Exploring a nanobody interface with a Nocardia ADP ribosyltransferase domain protein

The target, an ADP ribosyltransferase domain-containing protein from an unclassified Nocardia (possibly just one domain of it): MVMRDNPHVVDADNEDDAFQTTRLADTALTSQDHSLLTSEESGAIRAYAYNYFEQINAALWDGGERSPLVARYIDLIRSGLAKYPLPEPVRVTREAVAADFDIFDEGSADALVEEEIRHRGFMSTCGLAYPPRSIRHRPAVIVDLIVPTGTPALRLGDLATVKEEREVLLIDARSYFISGVDWG

The starting binder, a nanobody: EVQLQASGGGFVQPGGSLRLSCAASGSTLSSSITGWFRQAPGKEREFVSAIKDGKGTTSYYADSVKGRFTISRDNSKNTVYLQMNSLRAEDTATYYCAPMPTDGPASRYRYWGQGTQVTVSS

This is the structural model for those sequences.
């Protein structure tokens, strides 16, 4: 297998109206008022962003028994995010490992088109057009995602560990449809 | 973050071979994907090879090493290997192994370890 330049996994072949009319989440969500969160909800979200995302998401993916703390954090994050249903569709991005999608060439990337992917955990995304990049993700895919109105999602702002990453946290247990892949 | 330890480096002449090892210390609750990376003096760290655990084992290689390097996994020893054949001076670098994250932004996966030095010289 020959490694190629990073492909983009996109939601929609979306030279179309949806992509062009959808605002980037970092801009669209600037009015979200964090004071709606309780201290416990804010604390759980901070803990997720700092280092608990691994334990929390592993528990959600595995479905097994959870420590009382992890179970409490899941409940608190869900409760907090439920206060922030999106008022409009927003666009978010993330860098992901190509191998996690079983992508190793253009053919395997193209095979994802029209697949539905269940994401059982919370999803950390970026509210900017270009997500943070890391050698640790290489070979990578760039996921460009339109998140529909009503989805519980929060622009983390001061709750984030790395504010420059412009993290937007999406509710757990969602399905995503792959409408297009740009290989290049 | 699961911490992986690379070992097996050394001095070798051009055309020679080495096998590097990558083992977890402690918990094994990491990504199903393990990567090899390298950094030569004065250069940025670069991807070398990766292996994904799964029903079908999938291996990935940078173009510069394809056909010369082979990644493999021995699950009984919880160890990933990088067999490096036909070594060239350009392969001289510190080699690292690390989990490749499947969740969250990569900036929160920061551990690289000490690495293992590979020096290819006549």

The site combined helical residues of the target (A49, Y50, F53, N57, A99, D100, I135 to H137, E165), strand residues (V97, S124 to C126, E167) and loops (D102 to F104, P132, P139). The binder's CDR3 ran past target F53, R136 and E165, while CDR1 and CDR2 met A99 to D102. Framework F37 and W112 rested against target I135 and R136.

Numbering is sequential along each chain, with no antibody scheme. All structures and binding changes here were computed, and none was measured.

The first variant, T to K at position 102, was predicted to weaken binding. This CDR3 threonine had rested against target D100. Lysine might seem a natural partner for that acid, but the binder adopted another pose, in which it only grazed target I117.

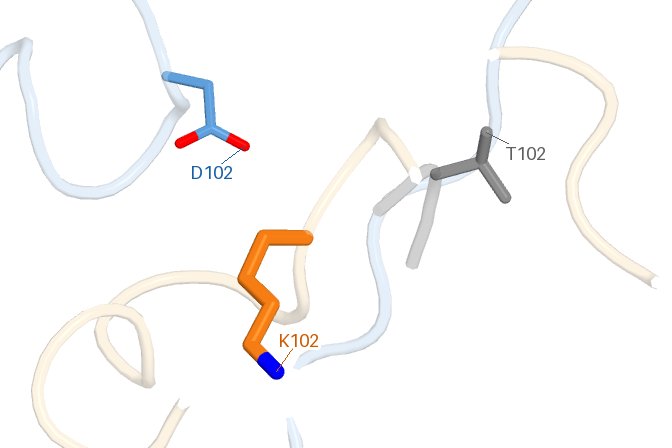
T to K at position 102 near target D102, with the earlier binder overlaid on the variant's pose, the old side chain gray, the new one orange and target residues blue. Dashes in these pictures mark polar contacts in a single prediction; the text counts only contacts that most of the models share.

Combining A to M at position 106 with Y to S at position 109 was expected to hurt. Methionine reached target R94, T125, C126, P132 and H137, where alanine had made little contact. Serine kept tyrosine's contact with target R136 but lost F53. Losing that aromatic packing may have outweighed the gain, though neither mutation was tried alone.

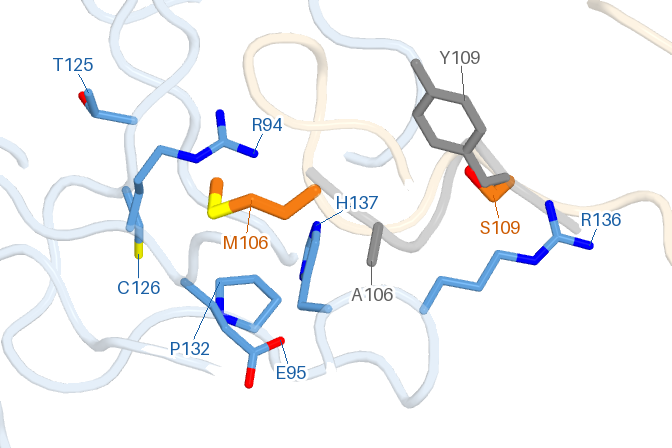
A to M at position 106 and Y to S at position 109, with target R94, C126, P132 and R136.

M to F at position 100 gave a weaker predicted binder. Methionine had lain against target V97, whereas phenylalanine met D102, S108 and L112 in a changed pose. The rigid ring may not have fitted where a flexible chain did.

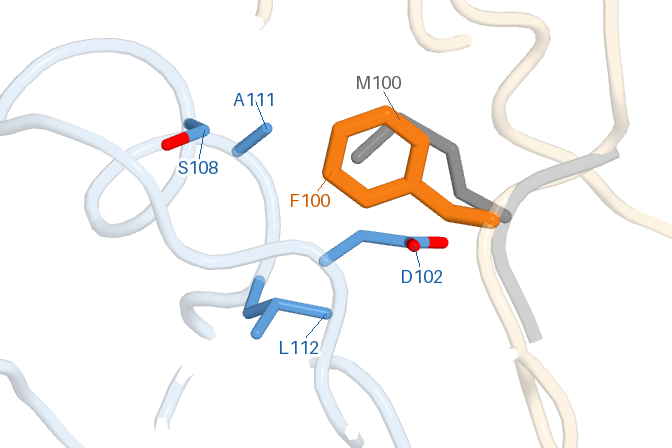
M to F at position 100 near target D102, S108 and L112, with the earlier binder overlaid on the variant's pose.

I to L at position 33, together with A to S at position 106, was predicted to weaken binding. In CDR1, leucine retained target A99 and D100 and added V97. Serine, like alanine, only brushed the target, and binder K52 gained a salt bridge to target D100. These contacts do not explain the decline.

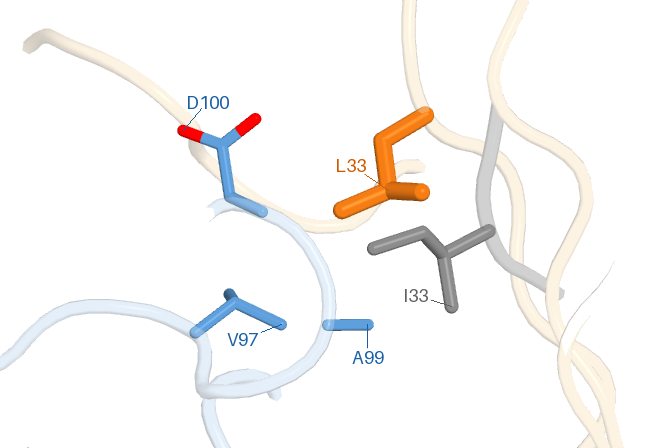
I to L at position 33, with target V97, A99 and D100.

M to N at position 100 was expected to hurt badly. The complex could no longer be modelled with confidence. A short polar amide was probably a poor replacement for methionine's hydrophobic contact with target V97.

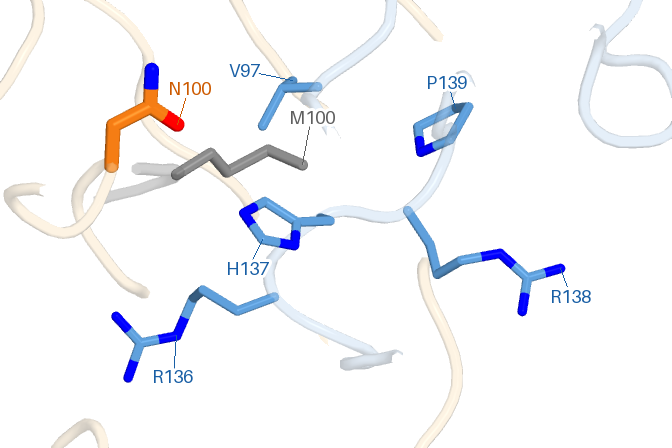
M to N at position 100, overlaid on the earlier design's pose, with target V97 and R136 to P139.

With R to I at position 108, predicted binding weakened. Arginine had lain against target F53, hydrogen-bonded to the A49 backbone and formed a salt bridge with E165. Isoleucine offered only nonpolar contact with Y50 and F53, suggesting that the polar tip mattered. Binder P99 also lost its backbone hydrogen bond to target R136.

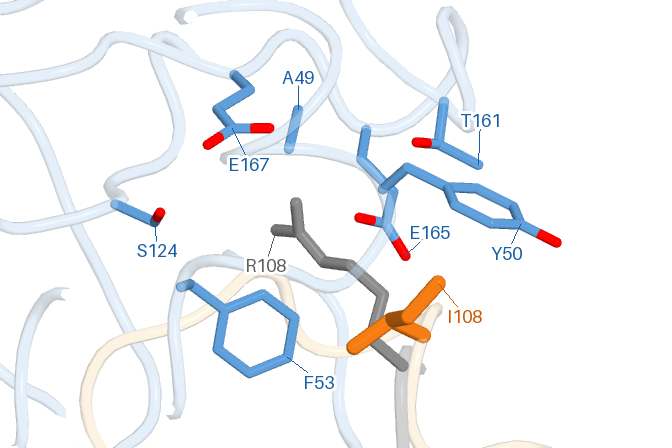
R to I at position 108, with target A49, Y50, F53 and E165.

T to P at position 58 was predicted to strengthen binding. This CDR2 threonine had no stable partner, but proline's nonpolar ring settled against target F104. Nearby, binder Y60 gained packing with target I103 and a hydrogen bond to its backbone, so proline may also have steadied the local structure. This became the best design so far.

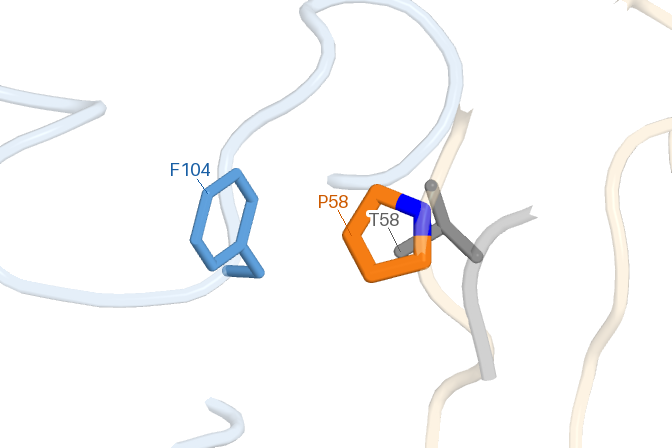
T to P at position 58, with target F104.

On that background, P to M at position 58 plus R to L at position 110 was expected to hurt. Methionine kept target F104 and added D102, but leucine could not replace arginine's hydrogen bond to target Y50 and scarcely reached R136. Binder M100 also left target V97. Either the missing bond or the loss of proline's rigidity could have been responsible.

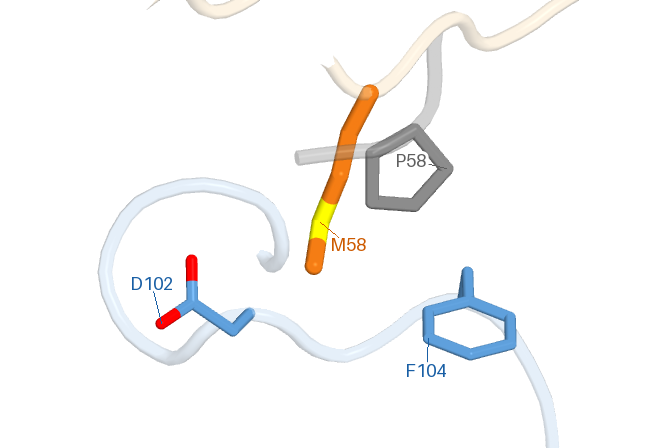
P to M at position 58, with target D102 and F104.

R to Y at position 108 was expected to make a weaker binder. Arginine, here lying against target F53 and T161, gave way to a ring contacting N51, F53 and E54. Binder M100 and P101 lost their packing on target V97 and R136 respectively, so accommodating the ring may have disturbed CDR3.

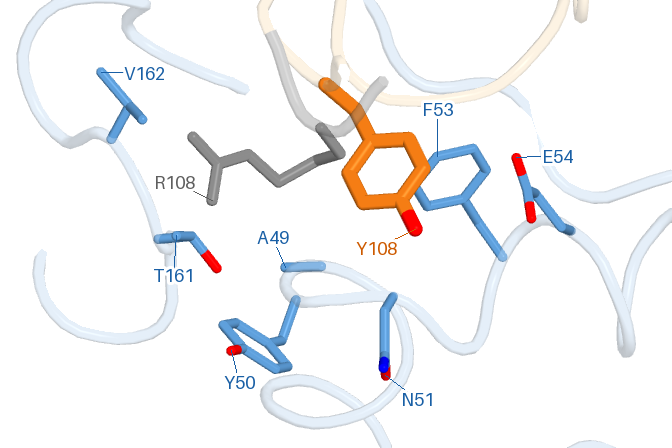
R to Y at position 108, with target N51, F53, E54 and T161.

K to R at position 52 left predicted binding about the same. Lysine already hydrogen-bonded to the target's A99 backbone and paired with D102. Arginine kept both and added a salt bridge and backbone hydrogen bond with D100. Either positive side chain apparently suited this acidic patch, and lysine stayed.

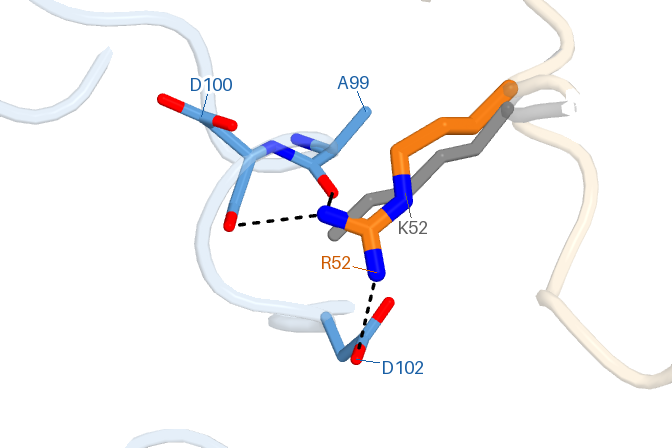
K to R at position 52, with target A99, D100 and D102.

P to F at position 105 was expected to help. Proline had touched target F53, whereas phenylalanine spread across S124, T125, C126, P132, E165 and E167, plausibly covering surface that the smaller residue left open. Binder R108 also regained its bonds to target A49 and E165. The mutation joined P58 in the best design so far.

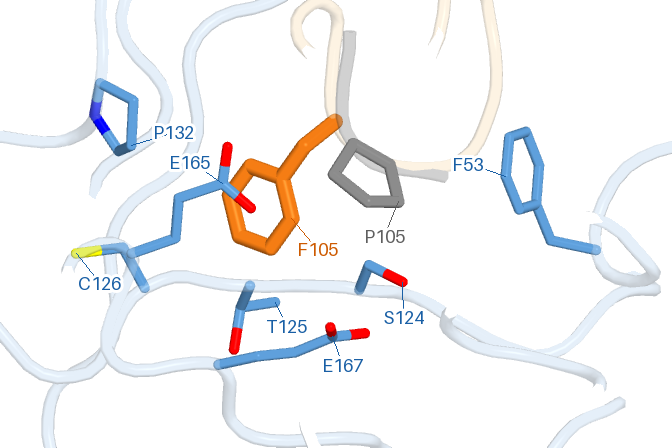
P to F at position 105, with target F53, S124 to C126, P132, E165 and E167.

Pairing T to V at position 34 with P to A at position 101 was predicted to strengthen binding. Neither residue at 34 made lasting target contact. Proline 101 had packed against target R136 and H137, while alanine kept the R136 packing and hydrogen-bonded to both through its backbone. Unlike proline, alanine has a backbone NH to donate, which could explain the gain, although valine may have contributed indirectly. Binder T57 also gained a hydrogen bond to target D102. Both mutations were carried forward.

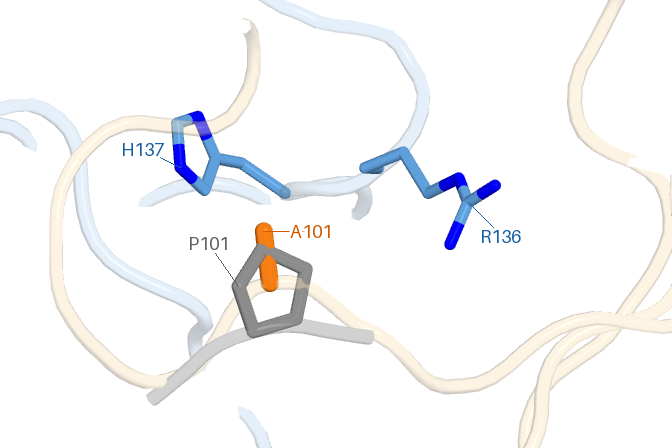
P to A at position 101, with target R136 and H137.

T to K at position 57 with R to N at position 108 was expected to weaken binding. Lysine turned threonine's hydrogen bond with target D102 into a salt bridge. Asparagine kept target F53 and bonded to the A49 backbone, but lacked arginine's contacts with Y50 and T161. Binder Y109 lost its backbone hydrogen bond to target R136. The shorter residue at 108 was a possible cause, but it was not tested alone.

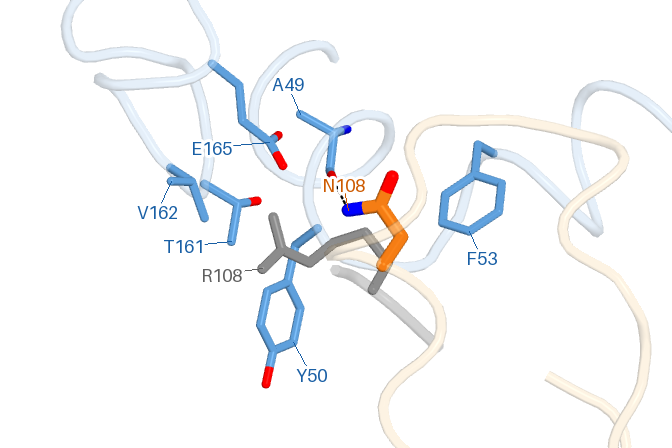
R to N at position 108, with target A49, Y50, F53 and T161.

Changing D to A at position 103 was predicted to hurt. Aspartate had touched target F53 and N57 and hydrogen-bonded to the latter. Alanine contacted F53 and E54 and bonded to N57 through its backbone. Binder R108 left target Y50 and T161, and Y109 lost its bond to R136, suggesting that aspartate helped organize the loop.

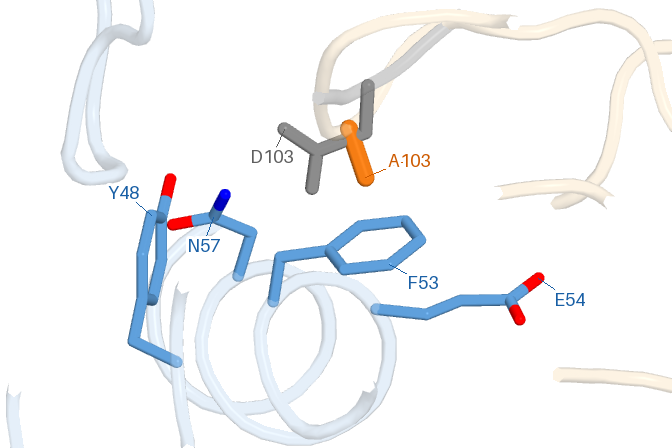
D to A at position 103, with target F53, E54 and N57.

S to D at position 107 alongside R to K at position 108 produced a weaker predicted binder. Serine's hydrogen bond to target E165 was replaced by a negative charge beside that acid, a likely source of repulsion. Lysine kept target F53, touched A49 and paired with E167, but gave up Y50 and T161. Binder Y109 also lost its hold on target R136. Either mutation could have contributed.

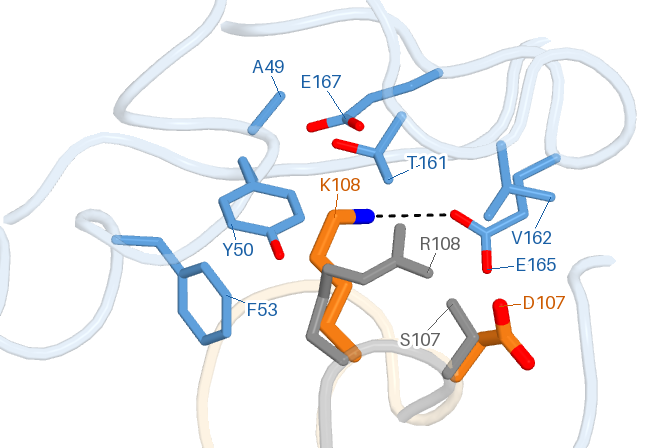
S to D at position 107 and R to K at position 108, with target F53, E165 and E167.

P to V at position 58 combined with P to F at position 99 was expected to weaken binding greatly. P58 had rested against target F104, and P99's backbone had bonded to target R136. No reliable pose emerged for the variant. Removing both prolines may have altered the loop shapes, but their effects could not be separated.

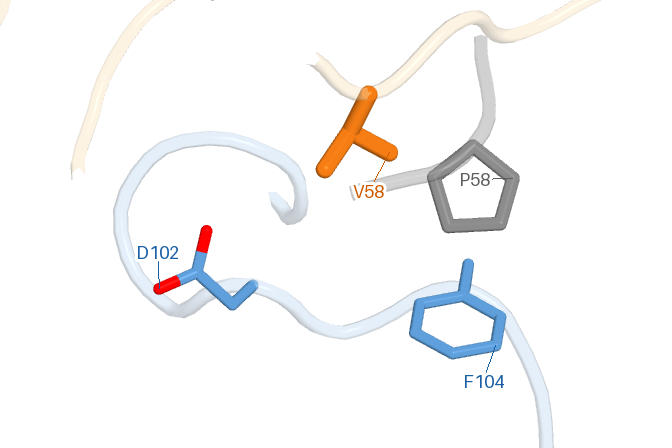
P to V at position 58, overlaid on the earlier design's pose, with target D102 and F104.

The best design overall carried T to V at position 34, T to P at position 58, P to A at position 101 and P to F at position 105. It had a confidently modelled interface and was expected to be a much stronger binder than the start.

Its sequence: EVQLQASGGGFVQPGGSLRLSCAASGSTLSSSIVGWFRQAPGKEREFVSAIKDGKGTPSYYADSVKGRFTISRDNSKNTVYLQMNSLRAEDTATYYCAPMATDGFASRYRYWGQGTQVTVSS

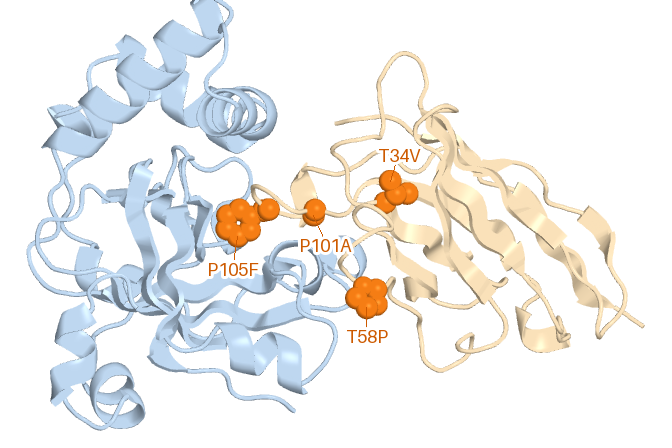
The final complex, with the target pale blue, the binder pale orange and side chains that differ from the start as orange spheres.

The predictions favored a binder that surrounded target R136, with backbone hydrogen bonds from P99, A101, Y109 and Y111, packing from F37 and W112, and a salt bridge from E1. Around that center they favored flexible, hydrophobic methionine at binder position 100, an aromatic ring at 105 against target S124, T125 and P132, and proline at 58 against target F104. Position 52 could take lysine or arginine facing target D102.

Elsewhere in CDR3, the predictions favored keeping threonine at 102, aspartate at 103 beside target N57, and arginine at 108 against target Y50 and F53. Mutations to avoid included phenylalanine or asparagine at 100, lysine at 102, and isoleucine or tyrosine at 108. Evidence from paired mutations also cautioned against an acid at 107 beside target E165, removing the ring at 109, and replacing the prolines at 58 and 99 together. Extra contacts alone did not reliably improve predicted binding.